User: The target is the DUF6572 domain-containing protein from Niveibacterium umoris.

Target sequence: GIMKNRCGIRHPDVVDLVTNGDDAFRLVLVEEQELTDDDALELQQKLNNYLGFALDGPLLERYPEASGKQACIRVDLYVQPSPFILEFLRQYAKAIDEYGVSFELSVNGRELEYPA

Starting minibinder sequence: MAKKLMSINAKEPKTGRLLPLAYAPADSSEEVRAKAIVDAALQIDRVLKDGKARIVLRSEEGEEERSLREFLEEIERNPVAREILEEAKRRRQ

Here is the predicted structure of the unmutated complex.
């Protein structure tokens, strides 16, 4: 049988990985499978859940060590996504910047730059 | 909906205090676990630079403690974690 995978867009209510970095407190979405255009709504739902957690009091309530640190939403993709998914992520990054939440993206271990 | 977490922590040698470095669901895939381990390792190198820091892996099942050297050696022996670490190091130059 398949080992249960509790990460990725199929689990929109889960923060896949939290890292307490020197420069930022990161909520990390980890997606091991290829994202195609059909996955955009689930991806959006998960990322909006991350944003809600980052903006509301629950972040500091659950992770008091995040106090005073830059909040960051990070997406780590292991397979190159479609161009549509990349453009969605670019627009998402712009949208959350106005709330003071930074955005990071990697694909297959390679950091991608998004305009501020 | 309760989520069980594991955490990776740096332990201050003189005080025994733990600094949480990463959290992941306890039922995470091998890939997510490897990423958590590597991210923790990169933070230790930046935050606690004395080489004497110890690593504490905490879960509901208990704690497992490693020296920093043992932790890094486990990364080197794990192909998934090693690949992640090598890519992260390339980006830092």

Every structure and outcome here comes from computation, not from measurement.

Does the S29K/R46Y variant bind the target less well than the starting sequence?

Model: Yes, it is predicted to bind far less well. In the starting binder, loop residue S29 hydrogen bonds to target E32, and R46 in helix 1 forms a salt bridge with target D22. The variant has no reliable placement on the target. Tyrosine cannot keep the salt bridge, and lysine may be too long to replace serine, but either mutation could be responsible. The starting design remains the parent sequence.

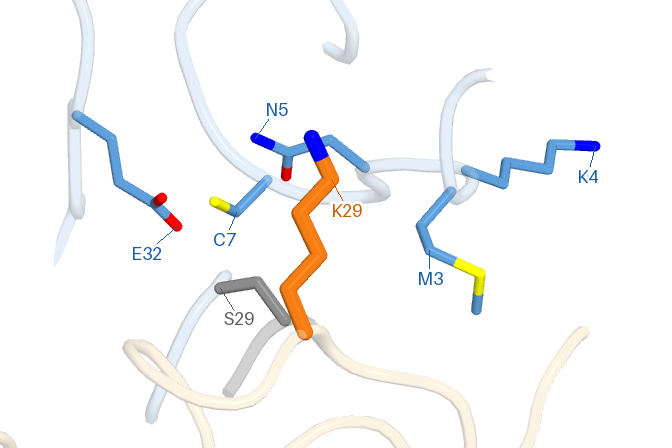
S29K is shown on the earlier design's pose near target K4, C7 and E32, with the old side chain gray, the new one orange and target residues blue. The close-ups each come from a single predicted structure, whose polar contacts are dashed; the text goes by what most predictions agree on, which may be fewer bonds.

User: Rate V47R as positive, negative, or null for affinity.

Model: Positive, according to the prediction. Binder V47, in helix 1, only grazes target D22. The longer arginine rests against D22 and hydrogen bonds to the backbone of target N20. That reach seems to outweigh the nearby positive charge of target K69 and two losses elsewhere: binder Y23's packing against target E65, and binder Q43's hydrogen bond to the target G21 backbone. V47R joins the parent sequence.

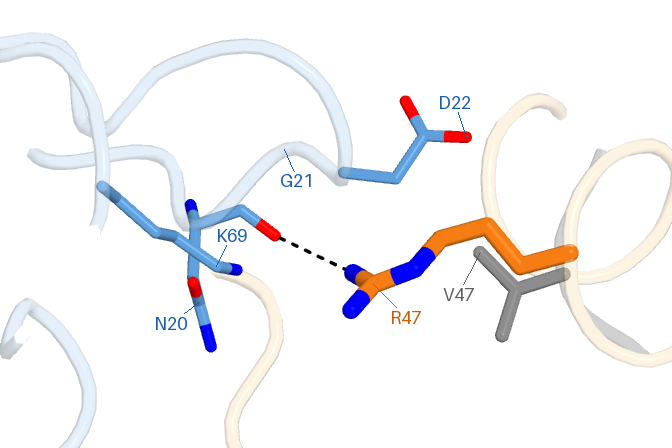
V47R is shown with target N20, G21, D22 and K69.

User: Comment on whether A24I favours or disfavours binding to the target.

Model: It strongly disfavours predicted binding. Binder A24 lies in strand 2 and makes only glancing contact with target D16 and L17. With isoleucine, no dependable complex emerges. Its neighbour, binder Y23, pairs backbone to backbone with target V18, so a bulky branched side chain may disturb that pairing. The parent sequence keeps A24.

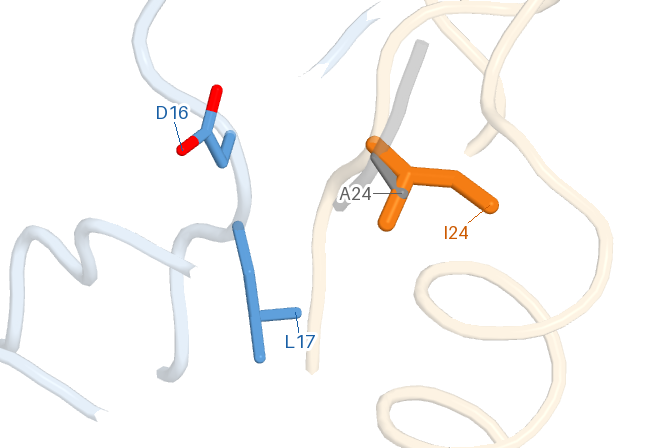
A24I is shown beside target D16 and L17.

User: Does D39N reduce the binder's affinity for the target?

Model: Yes, it greatly reduces the predicted affinity. Binder D39, in helix 1, lies against target T19, and asparagine does the same with a similar shape but no charge. Elsewhere, binder R91 comes close to target R74, which could be repulsive, but the contacts do not clearly explain so large a loss. The mutation is dropped.

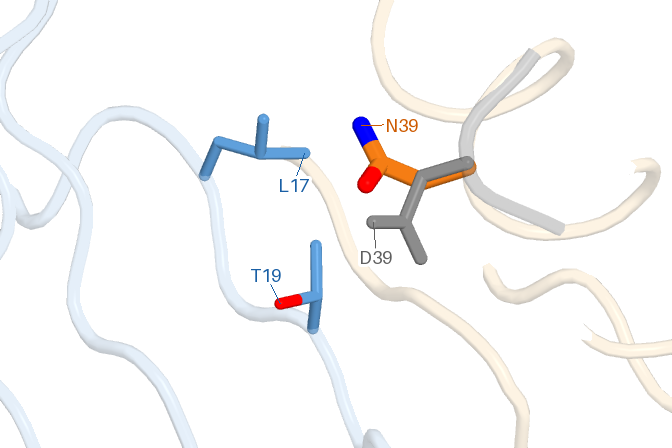
D39N is shown with target L17 and T19.

User: Does the E87N/R91K variant bind the target less well than the parent sequence?

Model: No, it is predicted to bind better. Both positions are in the binder's helix 3. E87 skims target G109, and N87 likewise only skims target N108 and G109. Binder R91 hydrogen bonds to the G109 backbone, whereas K91 settles against target E111. Lysine may suit that acidic neighbour, and removing the binder's glutamate may also help, but neither mutation is tested alone. Both join V47R in the parent sequence.

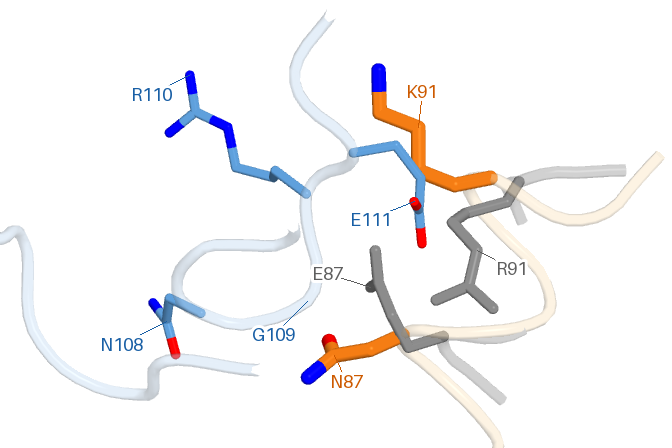
E87N/R91K is shown with target N108, G109, R110 and E111.

User: Rate R47L/K91R as positive, negative, or null for affinity.

Model: Strongly negative, in the prediction. Leucine at binder position 47 loses the hydrogen bond to target N20 and the packing against D22, and finds no lasting partner. Arginine at binder position 91 lies against target R110 instead of E111. Binder M1 gains a backbone hydrogen bond with target D13, evidently without compensating. Either mutation could contribute to the loss, and the parent sequence retains R47 and K91.

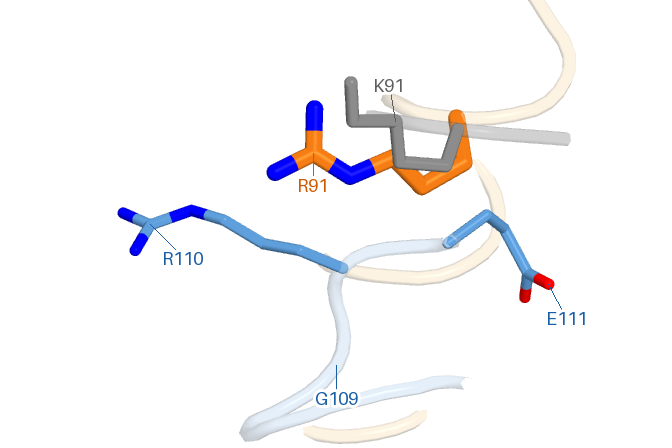
K91R is shown with target G109, R110 and E111.

User: Comment on whether L21M favours or disfavours binding.

Model: It is expected to disfavour binding by a wide margin. Binder L21, in strand 2, shares a backbone hydrogen bond with target N20, and methionine keeps it, so the contacts leave the result unexplained. Leucine might support the strand better than the more flexible methionine does. L21 stays.

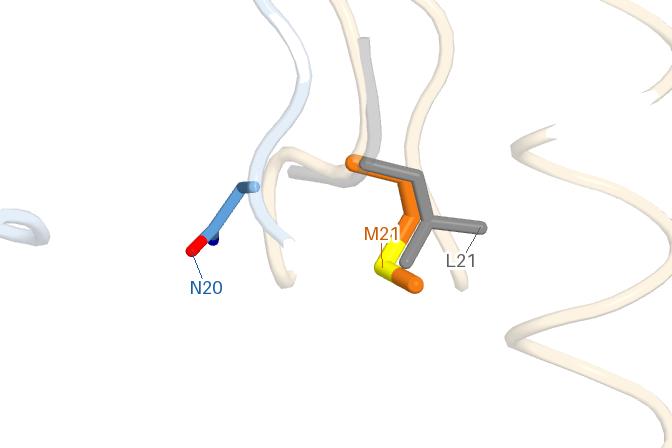
L21M is shown next to target N20.

User: Does D27G/D39S reduce the binder's affinity for the target?

Model: Yes, it reduces the computed affinity. Binder loop residue D27 lies against target R6 and forms a salt bridge with it, while glycine merely brushes target N5. Serine at binder position 39 keeps the contact with target T19. Binder Y23 and Q43 gain packing against target F25 and G21, respectively. The lost salt bridge is a plausible cause, although its effect cannot be separated from that of D39S. Neither mutation is kept.

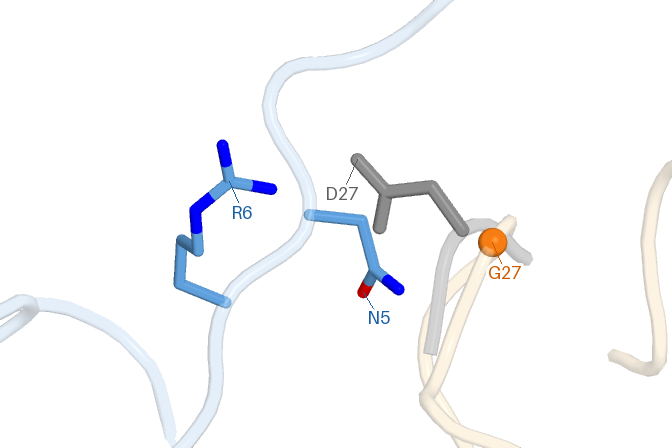
D27G is shown with target N5 and R6.

User: Does the L21K/A22P variant bind less well than the parent sequence?

Model: Yes, far less well, as modelled. In the parent sequence, L21 pairs with the backbone of target N20, and A22 lightly touches target V18 and T19. The variant cannot be placed with confidence. Proline lacks an amide hydrogen and restricts the backbone, so it may distort strand 2, while lysine puts a charge at a hydrophobic position. Their effects are not separable, and both are discarded.

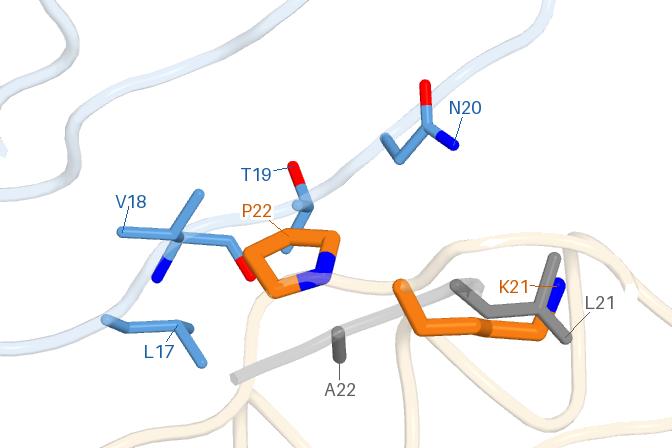
L21K/A22P is shown on the earlier design's pose with target L17, V18, T19 and N20.

User: Rate A24I as positive, negative, or null now that the parent sequence includes E87N/R91K.

Model: Strongly negative again for predicted affinity. This time binder I24 sits against target L17, where alanine hardly reaches target D16 or L17. An added hydrophobic contact is therefore no guarantee of improvement. Taken together, the A24I variants suggest that this strand position has little room for bulk. Alanine stays.

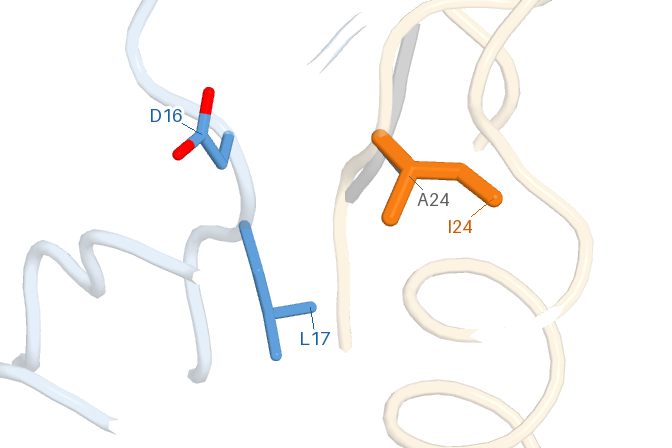
A24I is shown with target D16 and L17.

User: Comment on whether R47M favours or disfavours binding.

Model: It disfavours binding in the prediction. Methionine preserves the packing against target D22 and removes the like-charge approach to target K69, but it loses the hydrogen bond to the target N20 backbone. Binder Q43 regains its bond to the target G21 backbone. Arginine's polar, positive tip seems to offer something here that length alone does not, and the parent sequence keeps it.

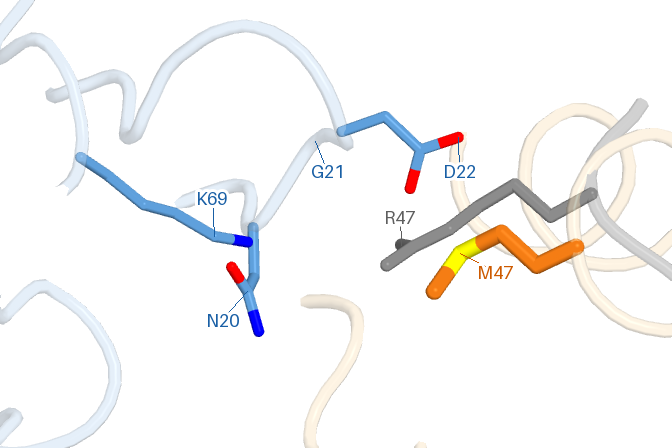
R47M is shown among target N20, G21, D22 and K69.

User: Does R47Y reduce the binder's affinity for the target?

Model: Yes, the expected affinity falls sharply. Tyrosine lies against target G21 and D22 and hydrogen bonds to the backbone of D22 instead of N20. Elsewhere, binder M1 loses contact with target V15 and F53. A rigid, neutral ring may be a poor substitute for a flexible cation beside D22, though the contacts do not account for the size of the drop. R47 remains.

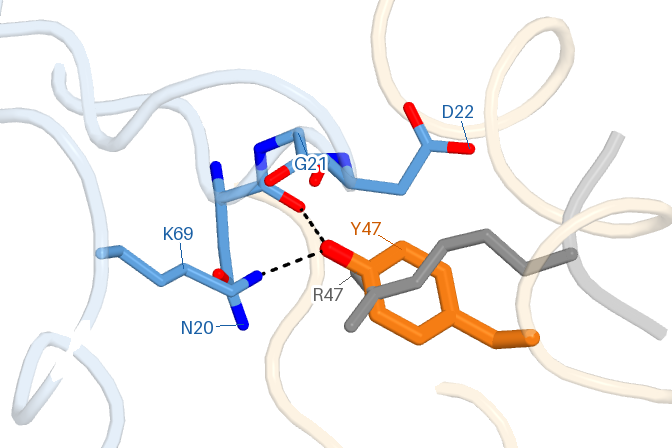
R47Y is shown with target N20, G21, D22 and K69, with the old binder laid onto the new pose.

User: Does the S29E variant bind the target less well than the parent sequence?

Model: Yes, it is predicted to bind much less well. The small hydroxyl side chain of binder S29 hydrogen bonds to target E32. Glutamate loses that bond and sets one negative charge beside another, so repulsion probably adds to the cost. The parent sequence is unchanged.

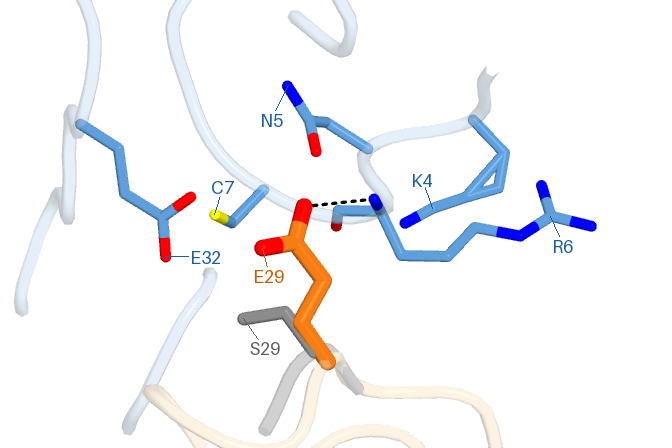
S29E is shown near target R6, C7 and E32.

User: Rate M1E/S29R as positive, negative, or null for affinity.

Model: The computed effect is strongly negative. In the parent sequence, the N-terminal M1 lies against target D13, V14, V15, Y50 and F53. Glutamate makes no persistent contact with this largely hydrophobic patch. Binder R29 trades serine's hydrogen bond for a salt bridge with target E32, but also presses against the positive target R6. Either change may be costly, and the new salt bridge does not rescue the pair. Neither is carried forward.

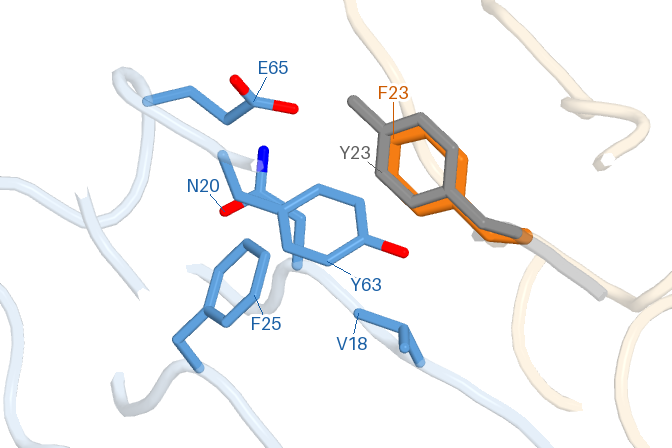
Y23F is shown on the earlier design's pose with target V18, Y63 and E65.

User: Comment on whether Y23F favours or disfavours binding.

Model: It strongly disfavours modelled binding. This variant comes just before M1E/S29R in the series and shares its parent sequence. Binder Y23, in strand 2, pairs with the backbone of target V18, rests against V18 and Y63, and hydrogen bonds to target E65. Phenylalanine lacks only the hydroxyl, yet the variant has no trustworthy bound arrangement, suggesting that the bond to E65 is important. The parent sequence keeps Y23, along with M1 and S29.

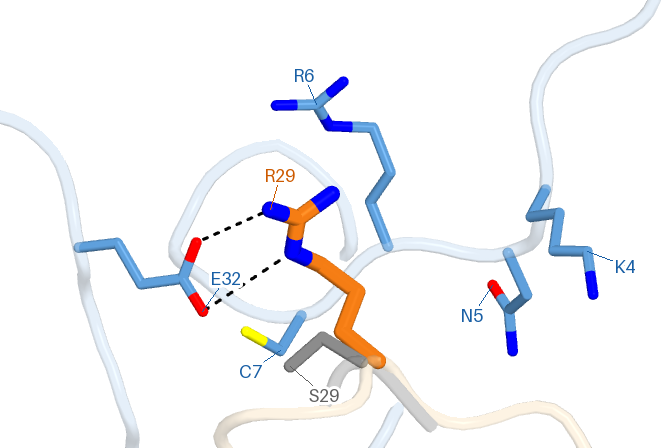
S29R is shown near target R6, C7 and E32.

User: Does M1L/D39L reduce the binder's affinity for the target?

Model: Yes, a large reduction is predicted. Binder M1 contacts the target patch around V15 and F53, and binder D39 contacts target T19, but with both leucines the binder's position is too uncertain to assign new contacts. A branched leucine might fit poorly at either site. Both mutations are dropped.

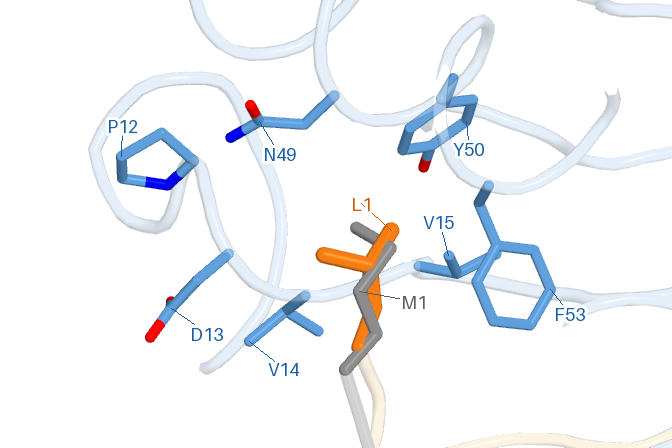
M1L is shown with target D13, V14, V15, Y50 and F53.

User: Does the A2V variant bind less well than the parent sequence?

Model: Yes, far less well, by prediction. In the binder's N-terminal loop, alanine and valine alike only graze target R62. Binder M1 loses its packing against target V15 and F53, which hints at a shifted terminus, but the contacts give no firm explanation. A2 stays.

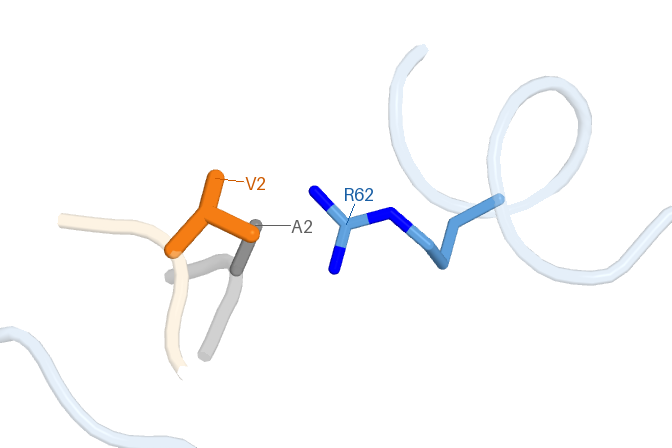
A2V is shown beside target R62.

User: Rate D39A as positive, negative, or null for affinity.

Model: Positive, as predicted. Alanine keeps helix 1 in contact with target T19, while binder Q43 gains packing against target G21 and a hydrogen bond to the target D22 backbone. Binder M1 loses contact with target D13, V15 and F53, so those contacts appear dispensable. Removing the charge is unlikely to be the whole reason, since D39N fares badly, as do the paired variants containing D39S and D39L. A side chain that is both small and nonpolar may let the helix settle better. D39A enters the parent sequence.

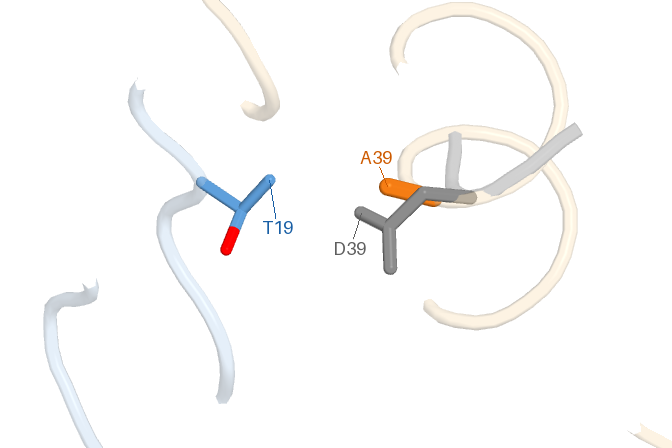
D39A is shown against target T19.

User: Which design is best overall, and what does this target want from a binder?

Model: The best carries D39A/V47R/E87N/R91K. It is predicted to bind far better than the starting design, and its interface is modelled with confidence.

Final sequence: MAKKLMSINAKEPKTGRLLPLAYAPADSSEEVRAKAIVAAALQIDRRLKDGKARIVLRSEEGEEERSLREFLEEIERNPVAREILENAKRKRQ

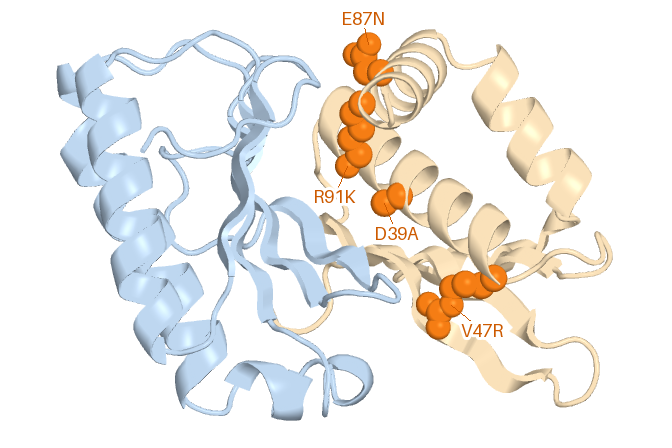
The whole final complex is shown with the target pale blue, the binder pale orange and the side chains that differ from the start as orange spheres.

The predictions favour a binder strand that pairs with the target's backbone, through binder L21 with target N20 and binder Y23 with target V18. They prefer leucine at 21, a small alanine at 24, and tyrosine at 23, whose ring meets target Y63 and whose hydroxyl can reach target E65. In the following binder loop, they favour serine at 29 for target E32 and, less certainly, aspartate at 27 for target R6.

Along the binder's helix 1, E31 hydrogen bonds to target Y78, V32 lies against target C7 and V30, and K35 forms a salt bridge with target D76, though no variant tests these positions. Alanine is favoured at binder position 39, opposite target T19. Binder Q43, R46 and R47 gather around target D22, and arginine is the best residue tried at 47, even though its bond to target N20 is absent from the final complex. In helix 3, binder N87 and K91 are favoured as a pair, with K91 against target E111.

The predictions argue against methionine at binder position 21, losing the hydroxyl at 23, isoleucine at 24, glutamate at 29, asparagine at 39 and neutral replacements at 47. Evidence from paired mutations alone also cautions against proline in strand 2, long positive side chains at 29, and giving up the salt bridges to target R6 and D22.